Side-chain changes in an antibody Fv designed against a universal stress protein

The target was a universal stress protein from Intrasporangiaceae, possibly one domain of it. The site spanned helices, strands and adjoining loops, and included both hydrophobic and charged residues. All structures and binding outcomes described here were computed predictions, and none was measured experimentally.

Target sequence: MIITSPSPPQTPSVRPVAPPEVVAGIVNDGSAAVVAQAAVRLARELGGRVRFVQVLPDGLDDHERADAEAATFGAALRALHGRPRVQATFEAPPGDARELLVRRSRLAMALVVGQDKPGEGAQHGVAAYCQANSGCRVLVVPAPDGR

Starting Fv: VH: DVQLQESGPSLVKPSQTLSLTCSVTGDSITGTDWSWIRKFPGNRLEYMGYVSAVGGTVYNPSLKSRISITRDTSKNQYYLDLNSVTTEDTATYYCANWFGFYWGQGTLVTVSA VL: DIVLTQSPATLSVTPGNSVSLSCRASQSVNINLHWYQQKSHESPRLLIKAASILNSGIPSRFSGSGSGTDFTLSINSVETEDFGMYFCQQLLGQPWTFGGGTKLEIK

The predicted pose of the binder on its target:
């Protein structure tokens, strides 16, 4: 899967023609599948596309990082399966993925993220950060039952 | 597939609480955010608020002291309570999903003595 | 609140002619704008989502354009079933707001 996200310059005289975009912040923490599925469903309903942004937990070694990236790519691919009209891109940014999510949200219709874990939401939670800073509506997806 | 249906009284007296139910079929109310919207006589639409997929609420500040939106996930229903109503609250009340793809048929609620 | 100003308030048109309806936002809403049609005694019907995307089942004579603060709904070759109220709604700034509407009536 190709991971690119060009940001072409915009001029005041050019109307945007890009399809509406749903940005999804996916984390390999048991929520990636439900977040990816919600984002693809919403993009289908909007007639838009999905931009997946991987959010990595702190403290991963190289193998854990590779495993997390493979798992989040797998969740995104599985969510797109059977949905050939939903276009998507996948980003795995260096640095703070939450800041990238907020930046992408300024041109998006919706930002989809998983529910923060207990004790996490005030300082390190992706959902809390996005709700405070997003340029668009934030859909917080509940944690899956039993995972 | 998704259907929304409002239910509740059509007549409410001033100072009472207006209470409505939205029954949702064809989708789980934990899958997205769900809204209440009203239309006044004269065709003015007002977004009242929503309950989120995780149970949080966001209200129109003009109603914040009087409005409550709750849900019962086991019944797949969400609710509107509007306290201390006046005749200015007479409107057709709609439930809808947050992007407006699906709307209920609407229910007219008249507030009069 | 983000105020959406729709113009004209009323538009009388002979079927077969084309029209454009305006929605102007008091501040940028990016592309977070929907257009609805509402006929008497019916629920709003979503026509255009995300400023320019035609909703499923809506005739292709409807189109939307614009971004930021200035939006247009266009109806090419108006038909008699098109009369009614048209509303824009922004979904960026809380509280989400609707425009005051344009009444399209058949001359």
């Amino acid at each position: 899967m190709i991971i690119t996200s060009p940001s072409p310059p915009q001029t005041p005289s050019v109307r945007p023609v890009a399809p509406p975009e749903v940005v999804a912040g996916i984390v390999n923490d048991g929520s990636a599948a439900v977040v990816a599925q919600a984002a693809v469903r919403l993009a289908r309903e909007l007639g838009g596309r999905v931009r997946f942004v991987q959010v990595l937990p702190d403290g991963l070694d190289d193998h854990e990082r590779a495993d997390a990236e493979a798992a989040t790519f797998g969740a995104a691919l599985r969510a797109l399966h059977g949905r050939p009209r939903v276009q998507a891109t996948f980003e795995a940014p260096p640095g703070d993925a939450r800041e990238l999510l907020v930046r992408r949200s300024r041109l998006a219709m919706a930002l989809v993220v998983g529910q923060d874990k207990p004790g996490e939401g005030a300082q390190h939670g992706v959902a809390a950060y996005c709700q405070a800073n997003s340029g668009c509506r934030v859909l917080v997806v509940p944690a899956p039952d039993g995972r | 597939d998704v259907q929304l249906q409002e239910s509740g009284p059509s007549l409410v007296k001033p100072s009472q609480t207006l209470s409505l139910t939205c029954s949702v079929t064809g989708d789980s109310i934990t899958g997205t955010d769900w809204s209440w919207i009203r239309k006044f006589p004269g065709n003015r639409l007002e977004y009242m608020g929503y309950v989120s997929a995780v149970g949080g609420t966001v209200y129109n500040p003009s109603l914040k002291s009087r409005i409550s939106i709750t849900r019962d996930t086991s019944k797949n229903q969400y609710y509107l309570d509007l306290n201390s109503v006046t005749t200015e609250d007479t409107a057709t009340y709609y439930c809808a999903n947050w992007f407006g793809f699906y709307w209920g048929q609407g229910t007219l609620v008249t507030v009069s003595a | 609140d983000i105020v959406l100003t729709q113009s004209p308030a009323t538009l009388s048109v002979t079927p077969g002619n084309s029209v454009s309806l305006s929605c102007r936002a008091s501040q940028s809403v990016n592309i977070n704008l929907h257009w609805y049609q509402q006929k008497s005694h019916e629920s709003p019907r979503l026509l255009i989502k995300a400023a320019s995307i035609l909703n499923s089942g809506i005739p292709s004579r409807f189109s939307g354009s614009g971004s930021g603060t200035d939006f247009t709904l266009s109806i090419n070759s108006v038909e008699t079933e098109d009369f009614g109220m048209y509303f824009c709604q922004q979904l960026l700034g809380q509280p989400w707001t609707f425009g005051g509407g344009t009444k399209l009536e058949i001359k």

Residues were numbered sequentially along each chain, with VH or VL marking those of the antibody. Each design was made from, and compared with, the best one so far, called the reference.

The first design introduced VL W96F in CDR-L3. The starting Fv had no reliable placement on the target, so no contacts could be assigned to the tryptophan. The change was predicted to strengthen binding, and this design became the reference. VL F96 packed against target R137, suggesting that the smaller ring fitted better beside the arginine.

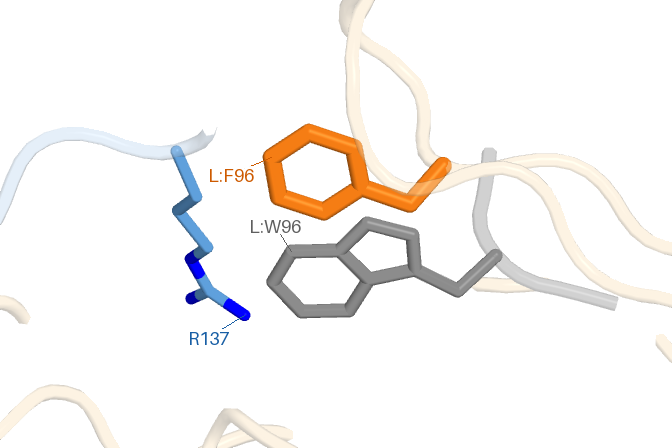
VL W96F and target R137, with the old side chain gray, the new one orange and the target residue blue. In every panel, a dashed line is a polar contact in that particular model; a bond that most other predictions lack is treated as absent in the text.

VH F99Q replaced a CDR-H3 ring that lay against target L46 and M109. Predicted binding weakened sharply, and the Fv could no longer be placed reliably. A polar amide was probably a poor partner for these hydrophobic side chains.

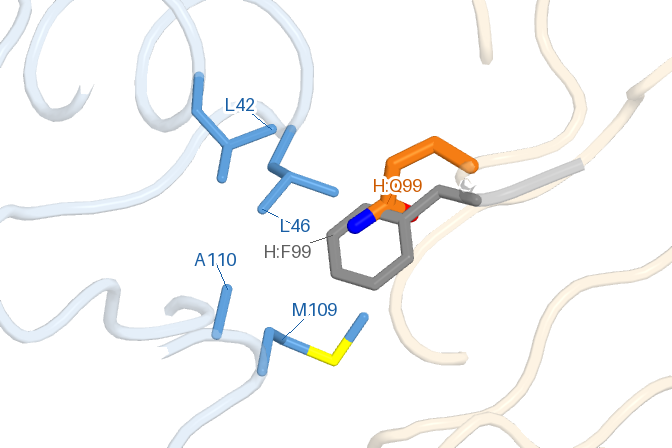
VH F99Q with target L42, L46, M109 and A110.

VH F101Y added a hydroxyl to another CDR-H3 ring, which packed against target E45 and L46. This was predicted to weaken binding greatly and left the binding mode uncertain. The hydroxyl may have lacked room or a hydrogen-bonding partner.

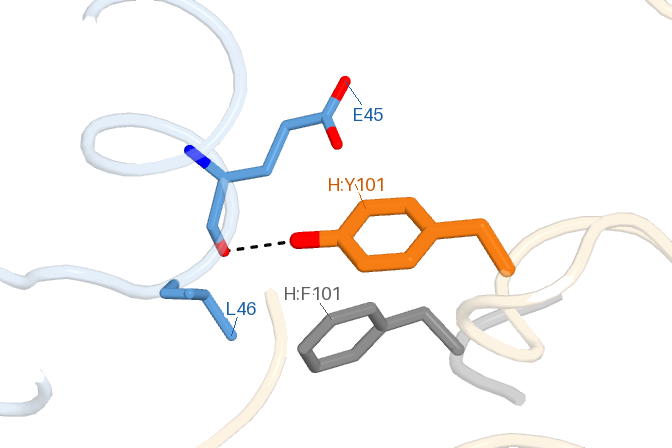
VH F101Y with target E45 and L46.

In CDR-H1, VH D27L replaced an aspartate that only grazed target R41. A large loss of binding was predicted, with no dependable model of the complex. Slight as the contact was, the negative charge may have been important near the arginine.

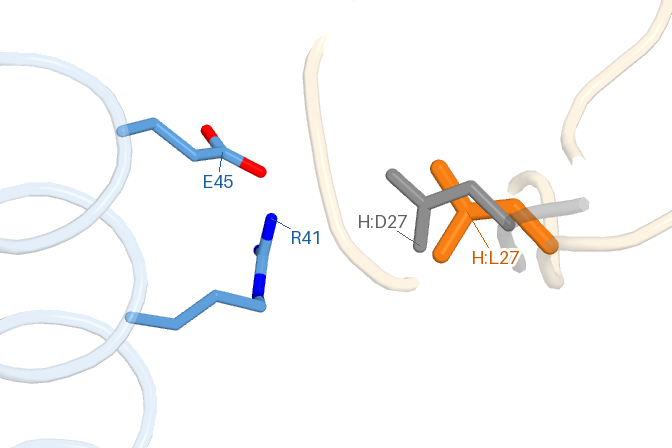
VH D27L with target R41 and E45.

VH F99D was combined with VL L92R. The phenylalanine rested on target L46 and M109, and the CDR-L3 leucine on target G135 and C136. The pair was predicted to weaken binding severely, and no clear placement emerged. Given the glutamine result, an acid at VH 99 could have accounted for this alone, so the arginine's effect remained unknown.

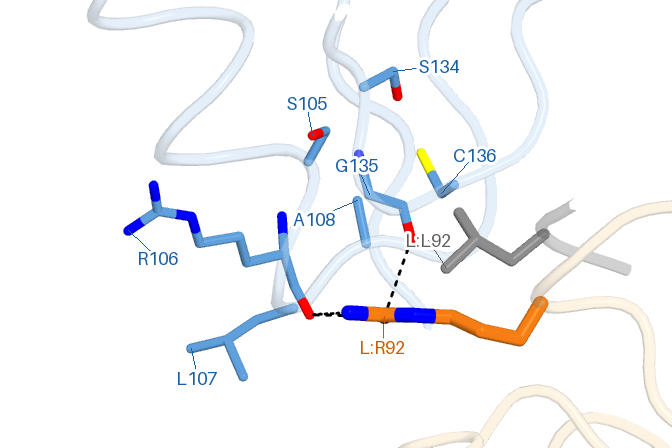
VL L92R with target residues including R106, G135 and C136.

VH T32Y enlarged a CDR-H1 residue that packed against target L139. Binding was predicted to weaken, and the placement became uncertain. The long, rigid aromatic side chain may have fitted poorly there.

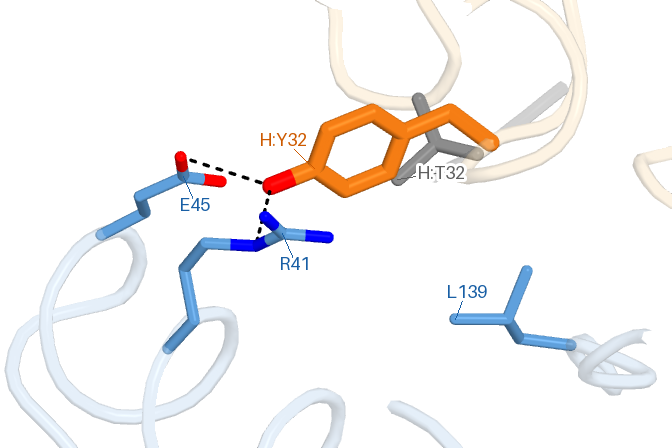
VH T32Y with target R41, E45 and L139.

VH A53N altered a CDR-H2 alanine in light contact with target L139, V140 and P142. The prediction was for much weaker binding, without a well-defined complex. The space beside these residues may have been too tight for asparagine.

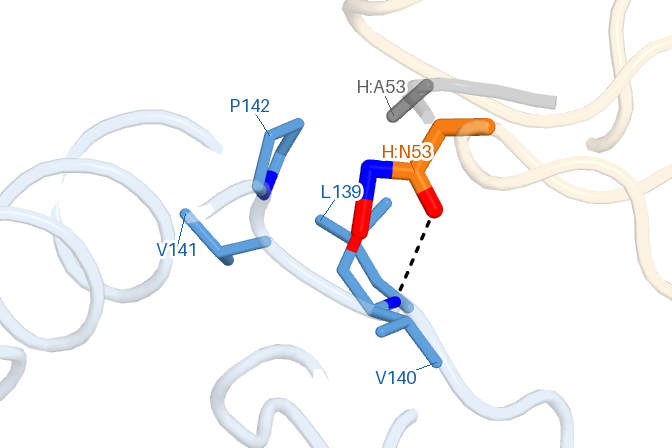
VH A53N with target L139, V140, V141 and P142.

VL N32H changed a CDR-L1 asparagine that hydrogen-bonded to the backbone of target G135 and packed against C136. It was predicted to strengthen binding and was carried forward. The histidine lacked that hydrogen bond but packed against both target M109 and C136, while VL L92 lost its packing on C136. The ring's added contact with the methionine plausibly outweighed these losses.

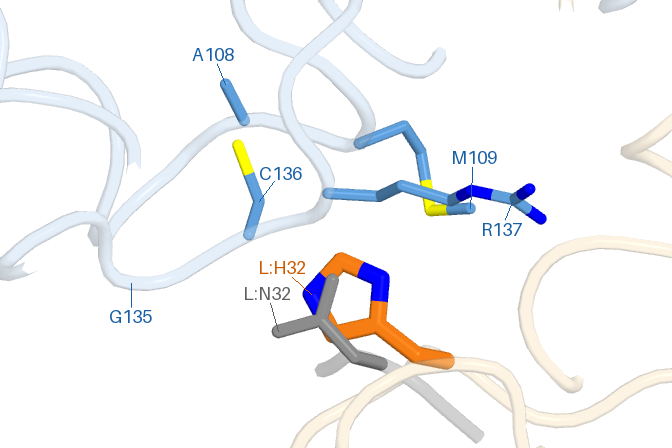
VL N32H with target A108, M109, G135, C136 and R137.

VH Y50W and VL H32D were made together. The CDR-H2 tyrosine brushed target R137, and the histidine lay on target M109 and C136. Predicted binding fell steeply, and no reliable placement remained. Aspartate may have put a charge on a nonpolar surface, or tryptophan may have crowded the arginine, but the effects could not be separated.

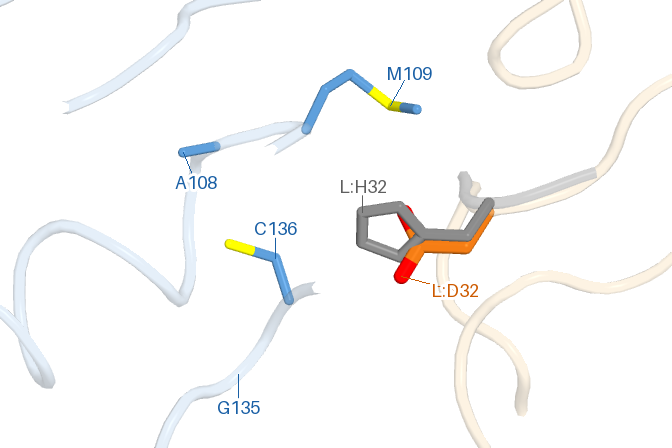
VL H32D, with the variant laid onto the earlier design's pose, beside target A108, M109, G135 and C136.

VL S52G was paired with VL P95I. The CDR-L2 serine made marginal contact with target V17, and the CDR-L3 proline had no consistent contact. Together they were predicted to strengthen binding, giving a new reference. Neither new residue touched the target consistently, and VH W98 lost a backbone hydrogen bond to target R137. The contacts therefore did not explain the gain.

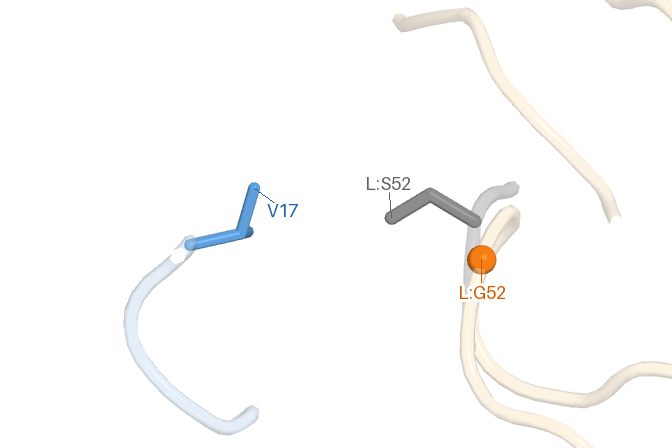
VL S52G with target V17.

VH S28P changed a CDR-H1 serine that had no persistent contact with the target. Predicted binding was essentially unchanged, and the reference was kept. The proline also made no lasting contact, consistent with a peripheral position, although VL H32 lost a hydrogen bond to the backbone of target A108.

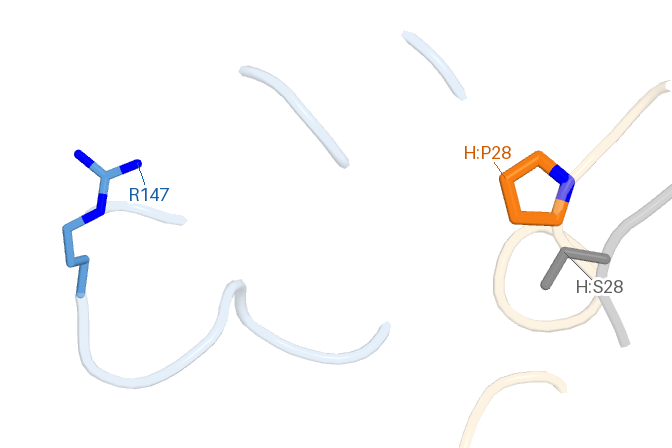
VH S28P with target R147.

VH D27G and VH F99A shortened two side chains. In the current reference, the aspartate formed a salt bridge with target R41, and the phenylalanine packed against target L42, L46 and M109. The design was predicted to bind far more weakly and could not be placed with confidence. Either loss could have been responsible, since each position had already proved sensitive alone.

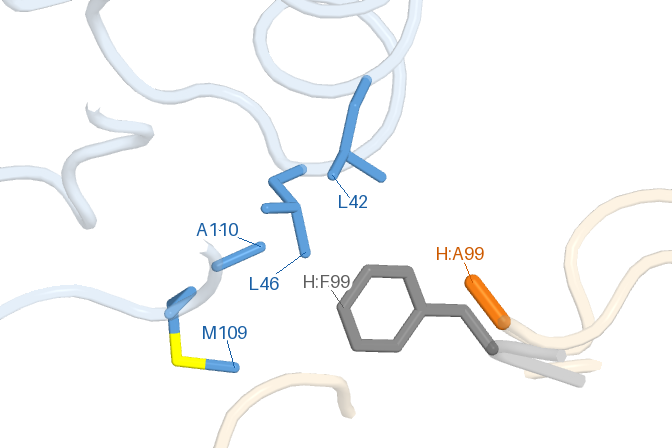
VH F99A with target L42, L46, M109 and A110.

VH T32L accompanied VH W98S. The threonine now only grazed target L139, while the CDR-H3 tryptophan packed against target R137 and L139. Little difference in binding was predicted, and neither change was retained. The leucine lightly touched target R41 and L139, and the serine scarcely reached R137. VH F99 shifted from target L46 and M109 to R137, against which VH Y50 no longer packed. VH F101 gained packing on target L42, and VL H32 on C136. This rearrangement may have compensated for the missing tryptophan.

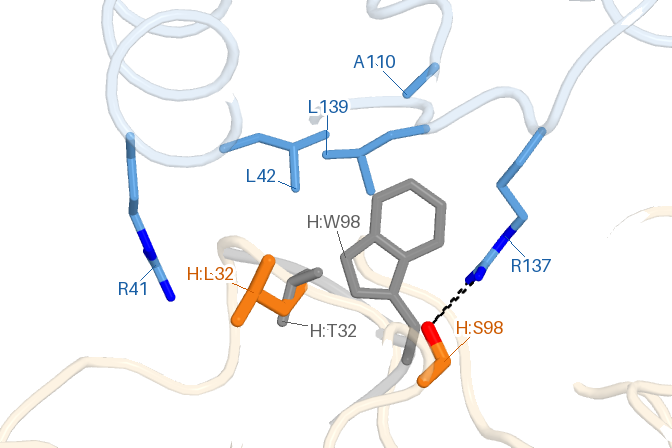
VH W98S and VH T32L with target R41, L42, A110, R137 and L139.

VH A53L put a larger nonpolar group in place of the alanine that brushed target L139, V140 and P142. It was predicted to weaken binding markedly, with no settled binding mode. Since asparagine had fared similarly, size seemed a likelier problem than polarity.

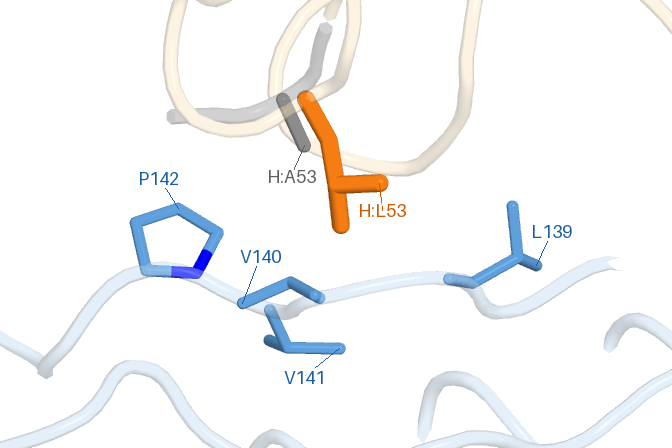
VH A53L with target L139, V140, V141 and P142.

VH G31N was combined with VL L92K. The CDR-H1 glycine made slight contact with target L139, and the leucine packed against target C136. The pair was predicted to strengthen binding greatly and became the reference. The asparagine only grazed target R41 and L139, whereas the lysine hydrogen-bonded to the backbone of target R106 and G135. Elsewhere, VL H32 gained a hydrogen bond to the target L107 backbone, VH F101 packed on target L42, and VL I53 on target G47. VL N30 lost its bond to the target R106 backbone. Lysine's amino group suits backbone carbonyls and offered a plausible explanation, but neither change was tested alone.

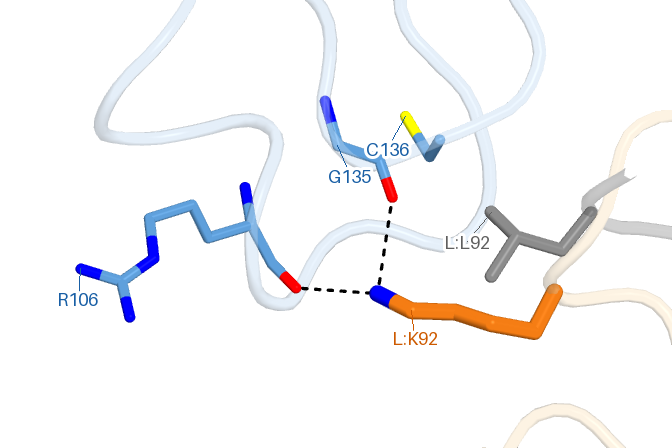
VL L92K with target R106, G135 and C136.

VL N30G and VL L91V trimmed a CDR-L1 asparagine that lightly touched target R106 and L107 and a CDR-L3 leucine that grazed target M109. Weaker binding was predicted, so the reference stood. The glycine made no consistent contact, and the valine still grazed M109. Hydrogen bonds from VH Y50 to target R137 and from VL H32 to the target L107 backbone disappeared, as did VH F101 packing on target L42. One or both original residues may have helped position the rest of the interface.

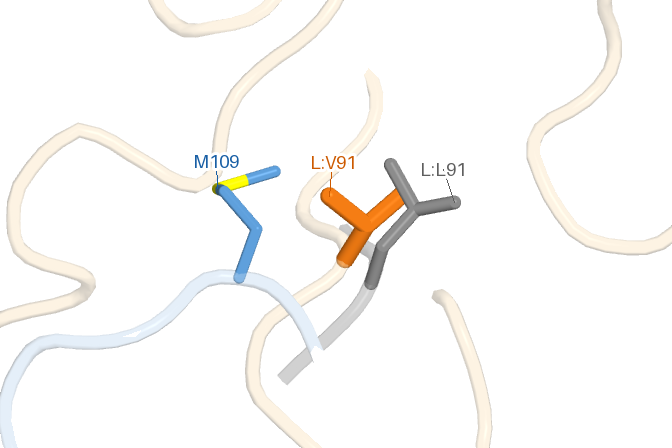
VL L91V with target M109.

The best design overall carried VH G31N with VL N32H, S52G, L92K, P95I and W96F. It was predicted to bind far more strongly than the starting Fv, with a confidently modelled interface.

Final Fv: VH: DVQLQESGPSLVKPSQTLSLTCSVTGDSITNTDWSWIRKFPGNRLEYMGYVSAVGGTVYNPSLKSRISITRDTSKNQYYLDLNSVTTEDTATYYCANWFGFYWGQGTLVTVSA VL: DIVLTQSPATLSVTPGNSVSLSCRASQSVNIHLHWYQQKSHESPRLLIKAAGILNSGIPSRFSGSGSGTDFTLSINSVETEDFGMYFCQQLKGQIFTFGGGTKLEIK

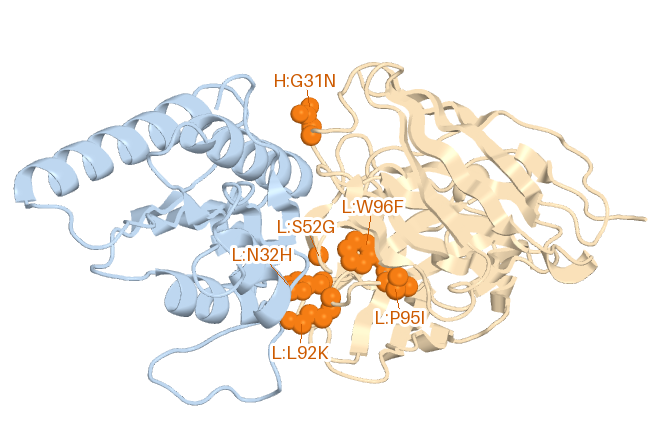
The final complex, with the target pale blue, the Fv pale orange and side chains that differ from the start as orange spheres.

Taken together, the predictions favored phenylalanines at VH 99 and 101, covering the surface formed by target L42, E45, L46, M109 and A110. They also favored acids facing the target's arginines, with VH D27 bridging to R41 and VH D33 to R137. Target R137 was further enclosed by VH Y50, VH W98 and VL F96, although the tryptophan could be replaced without evident cost when VH T32L was present.

At the target's loop backbone, the preferred design offered hydrogen-bond donors. VL H32 reached L107 and A108 while packing on M109, and VL K92 reached R106 and G135. Nonpolar contacts completed the interface, with VH V54 against target V140 and P142, and VL I31, A50 and I53 against target P20, though these positions were never varied.

The predictions argued against glutamine at VH 99, an added hydroxyl at VH 101, loss of the acid at VH 27, tyrosine at VH 32, residues larger than alanine at VH 53, and shortening VL 30 and 91 together.